Antibody variants against a PadR-like transcriptional regulator

The target was a PadR-like family transcriptional regulator from Bacillota, with this sequence: MNELILKKYIPMTETTYYTLLALNEPRHGYAIMQFISELTQKRIQMGTGTLYTMLGRLVEDRLIKIVSQDSVKKVYHITEEGNELIKMEIDRLTHQLENGEQIYGK

The starting antibody Fv, with heavy (H:) and light (L:) chains each numbered sequentially, was: VH: QVQLVQSGAEVKKPGASVKVSCKASGYTFIVYYIHWVRQAPGQGLEWMGYINPPNGDTKYNEKFKGKATMTSDTSASTAYMELSSLRSDDTAVYYCARSLLYRQYLDYWGQGTTVTVSS VL: DIVMTQSPSTLSASVGDRVTITCKASQSIKKKLAWYQQKPGKAPKLLISDAKTLQSGVPSRFSGSGSGTEFTLTISSLQPDDFATYFCQQYKTTPLTFGQGTKLEIK

A model of the two together, with the target as the first chain:
Amino acid sequence: MNELILKKYIPMTETTYYTLLALNEPRHGYAIMQFISELTQKRIQMGTGTLYTMLGRLVEDRLIKIVSQDSVKKVYHITEEGNELIKMEIDRLTHQLENGEQIYGK
Amino acid sequence: QVQLVQSGAEVKKPGASVKVSCKASGYTFIVYYIHWVRQAPGQGLEWMGYINPPNGDTKYNEKFKGKATMTSDTSASTAYMELSSLRSDDTAVYYCARSLLYRQYLDYWGQGTTVTVSS
Amino acid sequence: DIVMTQSPSTLSASVGDRVTITCKASQSIKKKLAWYQQKPGKAPKLLISDAKTLQSGVPSRFSGSGSGTEFTLTISSLQPDDFATYFCQQYKTTPLTFGQGTKLEIK
Repeated sequence: MNELILKKYIPMTETTYYTLLALNEPRHGYAIMQFISELTQKRIQMGTGTLYTMLGRLVEDRLIKIVSQDSVKKVYHITEEGNELIKMEIDRLTHQLENGEQIYGK
Repeated sequence: QVQLVQSGAEVKKPGASVKVSCKASGYTFIVYYIHWVRQAPGQGLEWMGYINPPNGDTKYNEKFKGKATMTSDTSASTAYMELSSLRSDDTAVYYCARSLLYRQYLDYWGQGTTVTVSS
Repeated sequence: DIVMTQSPSTLSASVGDRVTITCKASQSIKKKLAWYQQKPGKAPKLLISDAKTLQSGVPSRFSGSGSGTEFTLTISSLQPDDFATYFCQQYKTTPLTFGQGTKLEIK
């Protein structure tokens, strides 16, 4: 993973963040949308167009891969580079939360 | 598979210097800090400092400023620590280990490099 | 500097025992605490991060608890492989500091 990918994805958008979380296990597009909706208690409900555009970009950037495909659907899974990236974002978000709590949670 | 492989044991006389290497594999070298930790014989663990490989920024424990110098070579995925003006009380095992940028727990460690300083 | 103090320094126990090791910080470190296991002649191995997050591949008999200034590592049913020295480490501020270690020995 190179610095261009880091600059492109850190800080991460919420839709990218939750899509990578959903792909910690192999999933096809509908399952990704359902997983994100359930995890966020319906706060995030991605449309199919938005999702597949994002999946295409994530595959191109090697953050996810297609692990099976037939004439009907593709199954995606996070790569090791994608796992590194999500770990960095979790670290960044944890730090941001702690900074906010220090100032406003006293 | 994440691995940190350190250079071999060194025996040095007082006043000499030593440079220990730590070669990383199985992960993206530039996204983690590399820390150095020492352990004197029969003693606990002592943090010496870290380096941020992509920009070379360092943070030293004040106890080791002037003693230790940390560098890295991103093209070789290798971190280095040089100890100068060695004394007998610098005899220890020296570990490298990696961390995230902010939450600096050390999830992978090198096997350690024994440095023995004797006259 | 944040001083980390472990107790006990040495603990004798038998296979099957439940053991608890305590780590105290000289000031609040919130949950920024890690636990390591070290066997003679080997590098430390990370067991727990963020006070209670079990690392991949670490047996579920290990658990961590606490926040602020007081933390515990618990082994629910001691196994032969668990006889080692255990260290806590804070990462709230630099310098990173370790507890002095707890040696867990066969009784």

Every structure and effect on binding here was a prediction, plausible perhaps, but never measured.

The first design was H:L100V + H:L101N, in the third heavy-chain loop. H:L100 had rested against the target's D91, and H:L101 had made a backbone hydrogen bond to it. The modelled interaction got much weaker. No reliable pose emerged, so we can only suspect that this loop needed its larger hydrophobic side chains. The start remained the baseline.

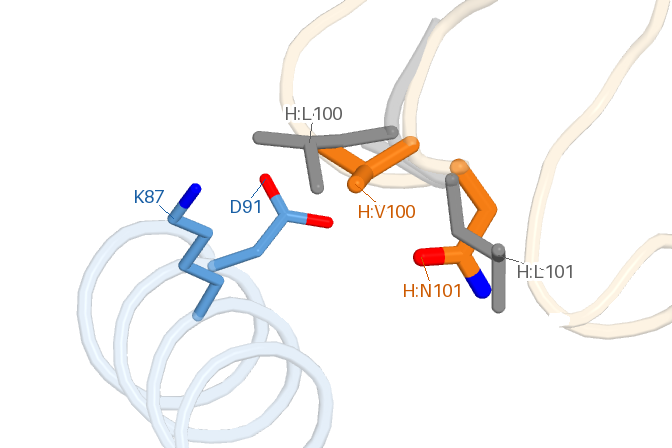
H:L100V + H:L101N on the earlier pose near K87 and D91, with old side chains gray, new ones orange and target residues blue. Throughout, dashed lines are the polar contacts of just the one model drawn; the text goes by what most predictions agree on, which may be fewer bonds.

Next came H:N55D + H:L100V, pairing the same replacement beside D91 with one at a second-loop residue that had no stable contact. This design underperformed in silico. Its placement was uncertain, but valine may have reached D91 less well, or an added acid may have suited this acidic surface poorly.

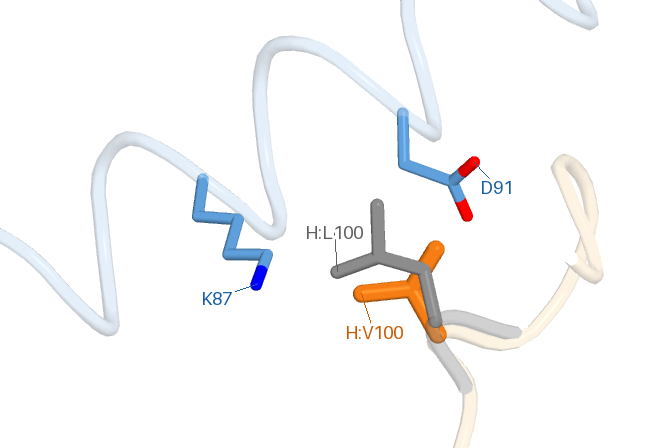
H:L100V beside the target's K87 and D91.

In H:L100F + H:Y102E, both old residues had touched D91. The tyrosine had also bonded to it through the backbone and lain against R92 and H95. The pair was computed to be strongly unfavorable, with no dependable pose. Glutamate near D91 could have been repelled, and phenylalanine could have crowded the helix.

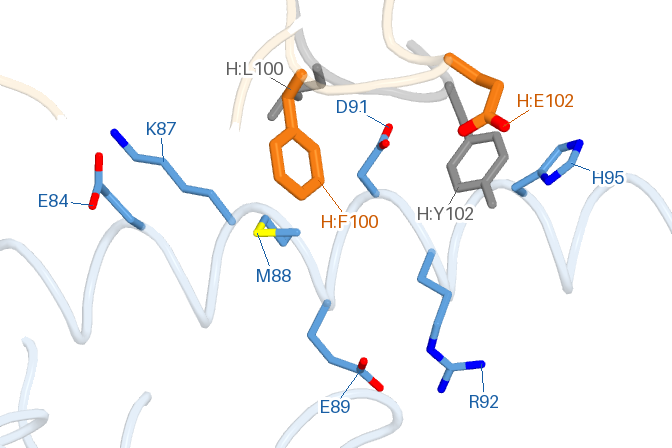
H:L100F + H:Y102E on the earlier pose, with target residues including M88, D91, R92 and H95.

H:L101N + H:Y102S changed two residues with backbone bonds to D91, including that same tyrosine. It was predicted to diminish binding sharply. The complex could not be placed with confidence; perhaps small polar side chains buried too little surface to hold the loop there.

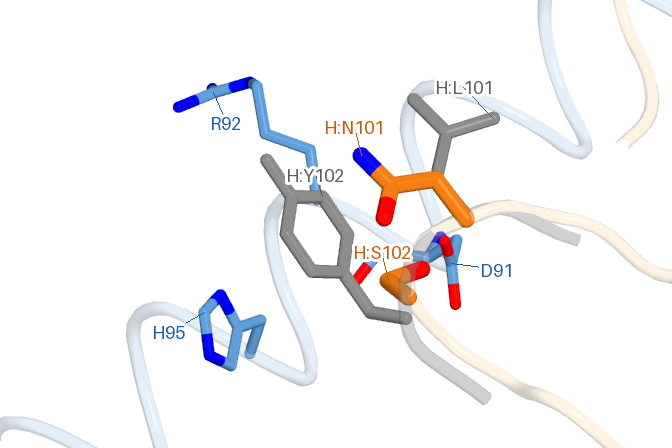
H:L101N + H:Y102S on the earlier pose beside the target's D91, R92 and H95.

Now consider H:Y27R + L:K32N, in the first loop of each chain. The tyrosine had grazed E84, and the lysine had formed a salt bridge with E98. This design outperformed the start in silico and became the baseline. H:R27 lay against the target's N2, while L:N32 had no lasting partner. The pose shifted, bringing H:Y32 and H:L100 onto M88 and H:Y102 onto T94, while H:T28 lost its bonds to E84. The new packing may have outweighed those losses, though this comparison could not credit either replacement alone.

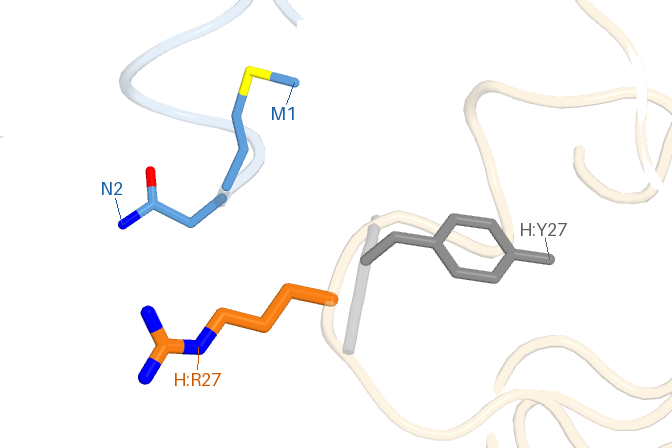
H:Y27R near the target's M1 and N2, with the old binder laid onto the new pose.

H:P54R + L:N32K altered two residues without regular target contacts. The modelled interaction was about as strong as before, and the baseline stayed. H:R54 brushed E3, L6 and M88 of the target, and L:K32 regained its bridge to E98. However, the first heavy-chain loop traded some contacts, and H:R27 came near the like-charged R62, so gains and losses may have cancelled.

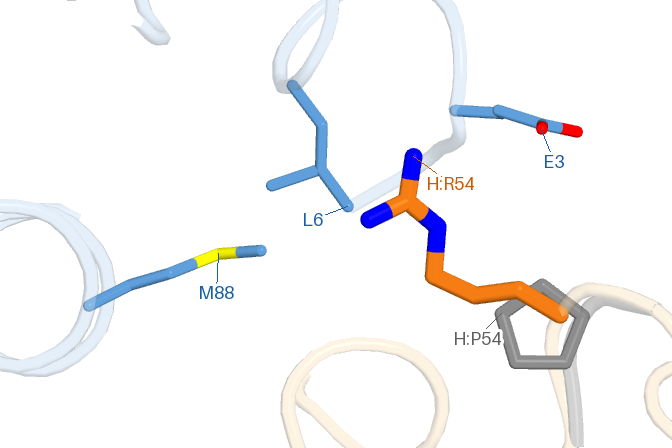
H:P54R near the target's E3, L6 and M88, with the old binder laid onto the new pose.

Then L:N32K was made alone, replacing the unengaged asparagine. It was computed to be unfavorable. The salt bridge to E98 returned, but H:Y102 lost its hydrogen bond to E98 and its contact with T94, and H:T28 left M1. Apparently a salt bridge can cost more than it brings. This also suggested that H:P54R had offset the lysine in the previous design.

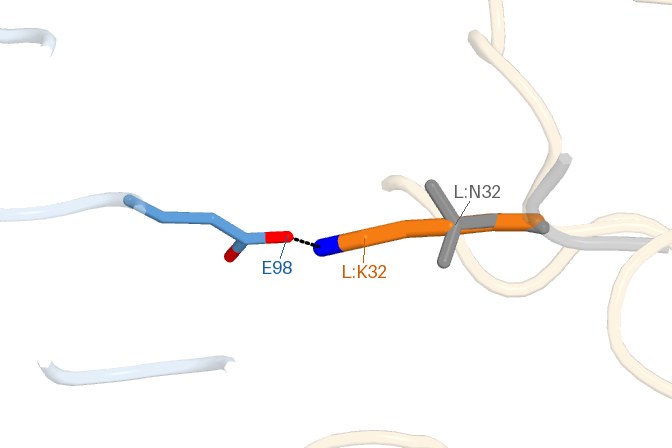
L:N32K beside the target's E98.

H:R98H replaced an arginine at the base of the third heavy-chain loop that had only just reached E84. The modelled interaction got weaker. Histidine made no stable contact, and H:Y102 moved from T94 and E98 toward D91 and R92. The arginine may have helped through its charge or by supporting the loop.

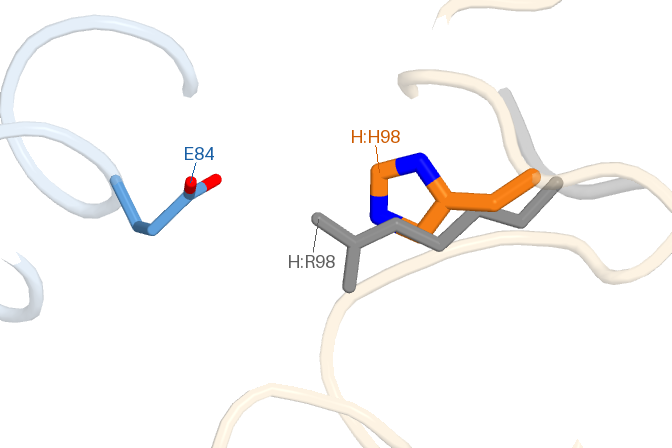
H:R98H near the target's E84.

Before H:I30L + H:Y102F, the isoleucine had touched E3, while the tyrosine had lain along T94, H95 and E98, with hydrogen bonds to D91 and E98. Predicted binding was essentially unchanged, and the baseline was kept. Both new residues preserved the packing, and the backbone bond to D91 survived. The bond to E98 disappeared as L:K30 gained a salt bridge to E101, so the hydroxyl seemed dispensable or compensated for.

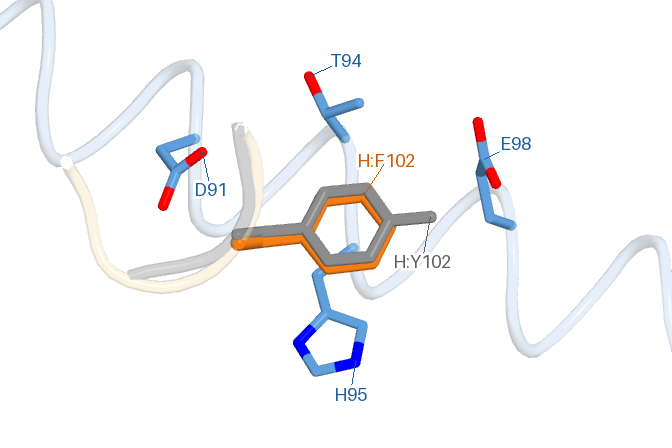
H:Y102F among the target's D91, T94, H95 and E98.

H:R27Y + H:P54R exchanged the arginine resting on the target's N2 and the second-loop proline that had no steady partner. The pair was predicted to boost binding and became the baseline. H:R54 formed a salt bridge with E3 and leaned on L6, a fitting use of a charged tip on a long stem. H:Y27 merely skimmed E84. As the pose shifted, H:T28 recovered its bonds to E84 and H:I30 moved from E3 to L6, while H:Y32 and H:L100 left M88. The new polar links plausibly contributed together.

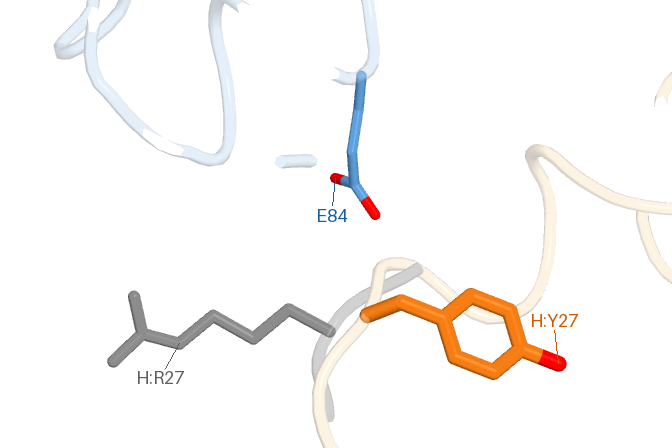
H:R27Y near the target's E84, with the old binder laid onto the new pose.

Take H:T28S + H:R103A. The threonine had touched M1 and bonded to E84; the arginine had met T94 and held D91 by both salt bridge and backbone bond. This design underperformed the baseline in silico. Serine kept the threonine's contacts and added a bond to the M1 backbone, whereas alanine kept only its backbone bond. Losing the arginine side chain therefore seemed the likelier cause, although it was not tested alone.

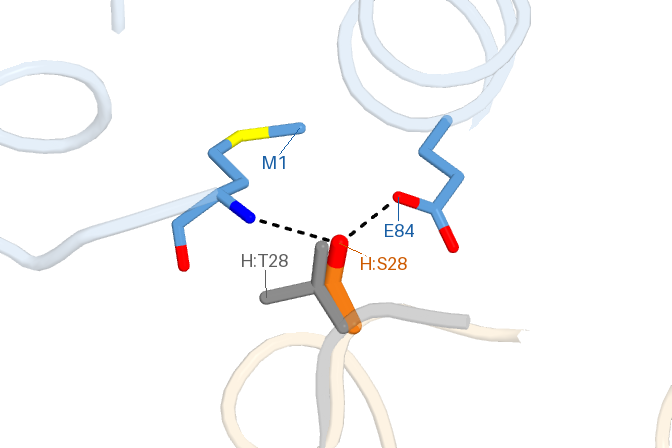
H:T28S with the target's M1 and E84.

H:I30Y + H:V31D changed two first-loop residues that had both sat against the target's L6. The modelled interaction became far weaker, and no trustworthy pose was found. A charged aspartate would suit a leucine neighbor poorly, and tyrosine may have been too bulky.

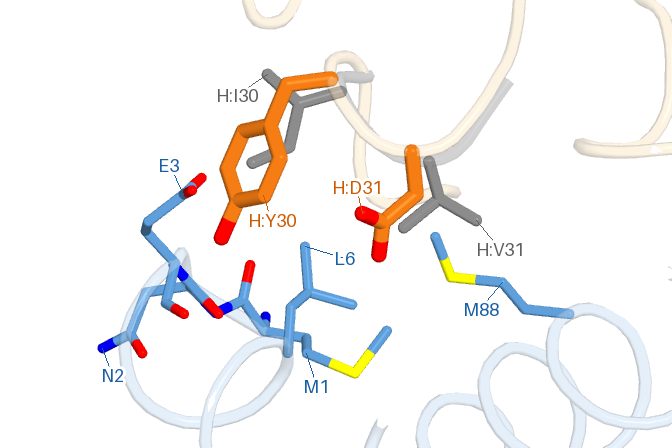
H:I30Y + H:V31D on the earlier pose near the target's M1, N2, E3, L6 and M88.

H:R54A + H:R103P replaced the arginines paired with E3 and D91. It was computed to be highly unfavorable. The pose was unresolved, but neither new residue could form a salt bridge, and proline, lacking a backbone amide hydrogen, might also have disrupted the loop's bonding to D91.

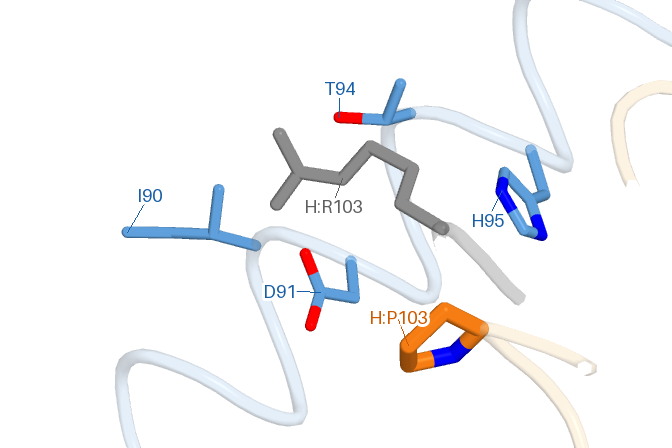
H:R103P near the target's I90, D91, T94 and H95.

In H:Y27V + H:V31Y, the old tyrosine had lightly touched E84 and the old valine had met the target's L6. The design underperformed badly in silico. H:V27 still grazed E84, and H:Y31 spread across L6, E84, L85 and M88, but H:R54 lost its bridge to E3. The large ring may have displaced its neighbors, so broader contact need not mean a better fit.

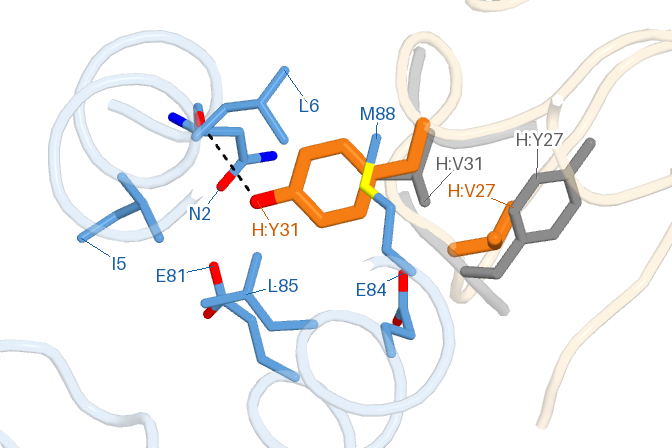
H:Y27V + H:V31Y with target residues including L6, E84, L85 and M88.

H:Y27N + H:R54K changed the tyrosine at the edge of E84 and the arginine engaging the target's E3 and L6. These replacements were predicted to diminish binding. Asparagine scarcely reached M1, lysine found no stable partner, and H:T28 lost its bonds to E84. Positive charge alone may have been insufficient at H:54, though the asparagine could also have been responsible.

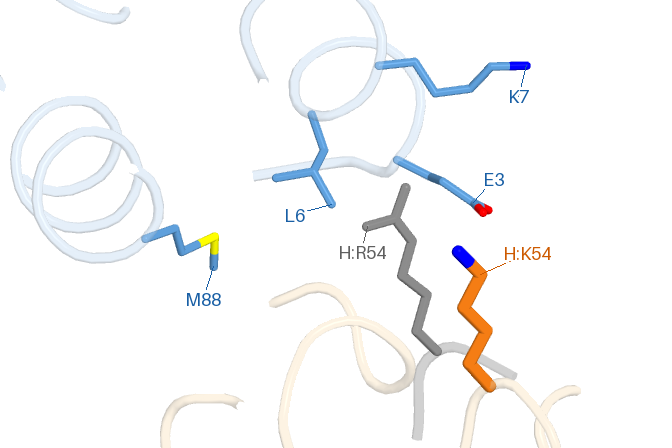
H:R54K near the target's E3, L6, K7 and M88.

H:L100K + H:R103F replaced the leucine lying against D91 and the arginine contacting D91 and T94. The modelled interaction weakened greatly. Without a credible pose the cause stayed open, but phenylalanine could not pair with D91, and a nearby lysine apparently did not substitute.

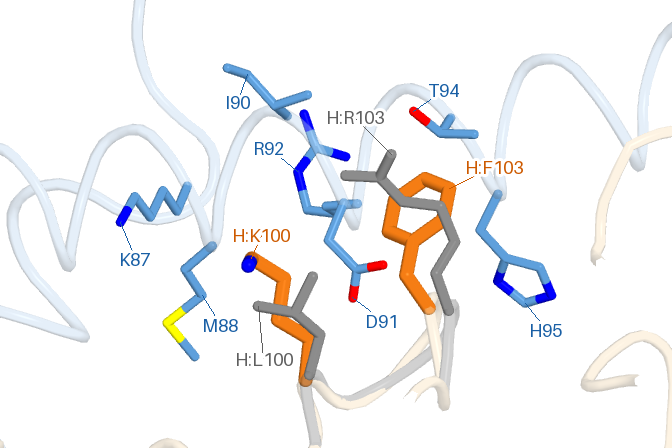
H:L100K + H:R103F on the earlier pose, with target residues including K87, D91 and T94.

H:L101Y changed a leucine whose only contact had been its backbone bond to D91. It was computed to be favorable and was carried into the baseline. Tyrosine kept that bond and added contact with M88. Aromatic rings sit well against methionine, which probably explained the gain from this single replacement.

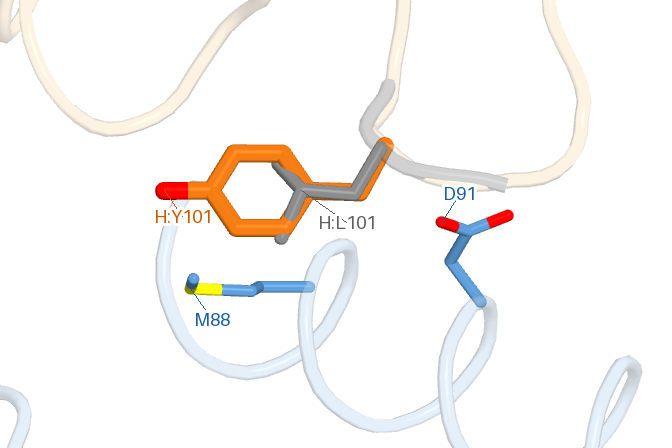
H:L101Y beside the target's M88 and D91.

With H:T28Y + H:Y102T, the residues replaced had contacted M1 and E84, and D91, R92 and H95, respectively. The design was predicted to diminish binding substantially. In a shifted pose, H:Y28 bonded to E3 and touched L6, while H:R54 lost both partners. H:T102 bonded to D91 and met T94 and H95. The new tyrosine may have taken the arginine's place, and losing the ring at H:102 may have added to the cost.

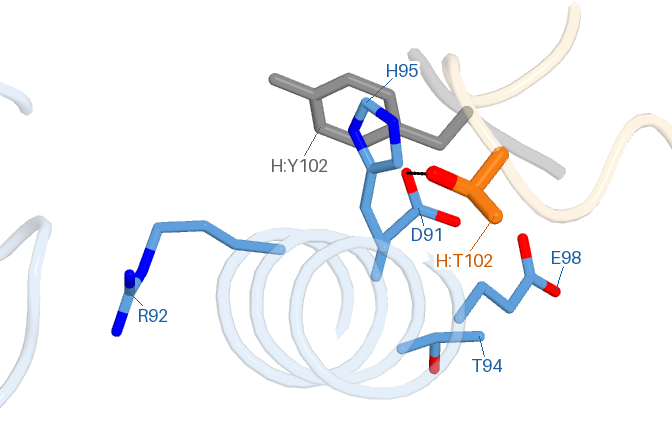
H:Y102T among the target's D91, R92, T94, H95 and E98.

The best design overall was thus the start with H:P54R + H:L101Y + L:K32N. It far outperformed the start in silico, with a moderately confident predicted interface, and its sequence was: VH: QVQLVQSGAEVKKPGASVKVSCKASGYTFIVYYIHWVRQAPGQGLEWMGYINPRNGDTKYNEKFKGKATMTSDTSASTAYMELSSLRSDDTAVYYCARSLYYRQYLDYWGQGTTVTVSS VL: DIVMTQSPSTLSASVGDRVTITCKASQSIKKNLAWYQQKPGKAPKLLISDAKTLQSGVPSRFSGSGSGTEFTLTISSLQPDDFATYFCQQYKTTPLTFGQGTKLEIK

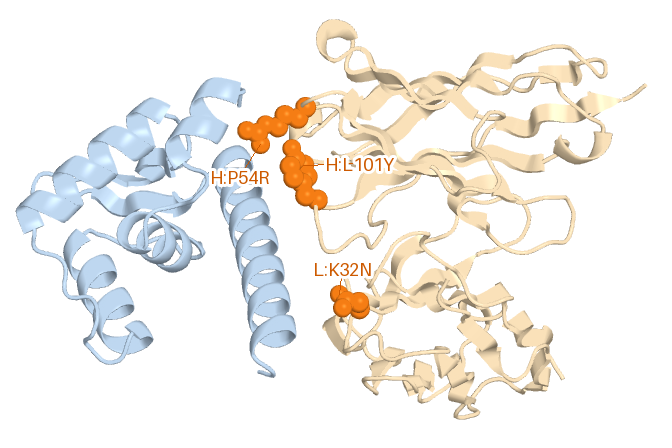
The final complex, with the target pale blue, the binder pale orange and side chains that differ from the start as orange spheres.

So what did this target want from a binder? The predictions favored a third heavy-chain loop centered on D91, with backbone bonds from H:101 through H:103. They preferred leucine at H:100, tyrosine against M88 at H:101, an aromatic ring beside H95 at H:102, and arginine at H:103 for the salt bridge. Near the target's N-terminus, they favored arginine at H:54 to pair with E3, a small hydroxyl side chain at H:28 for E84, and aliphatic residues at H:30 and H:31 against L6.

The predictions argued against histidine at H:98, and preferred asparagine to lysine at L:32 despite the lysine's salt bridge. They also disfavored designs with small or acidic residues at H:102, bulk at H:28, bulk or charge at H:31, or the loss of either salt-bridging arginine. Those cautions, like many of the preferences, came from paired replacements, so each position's share remained an inference.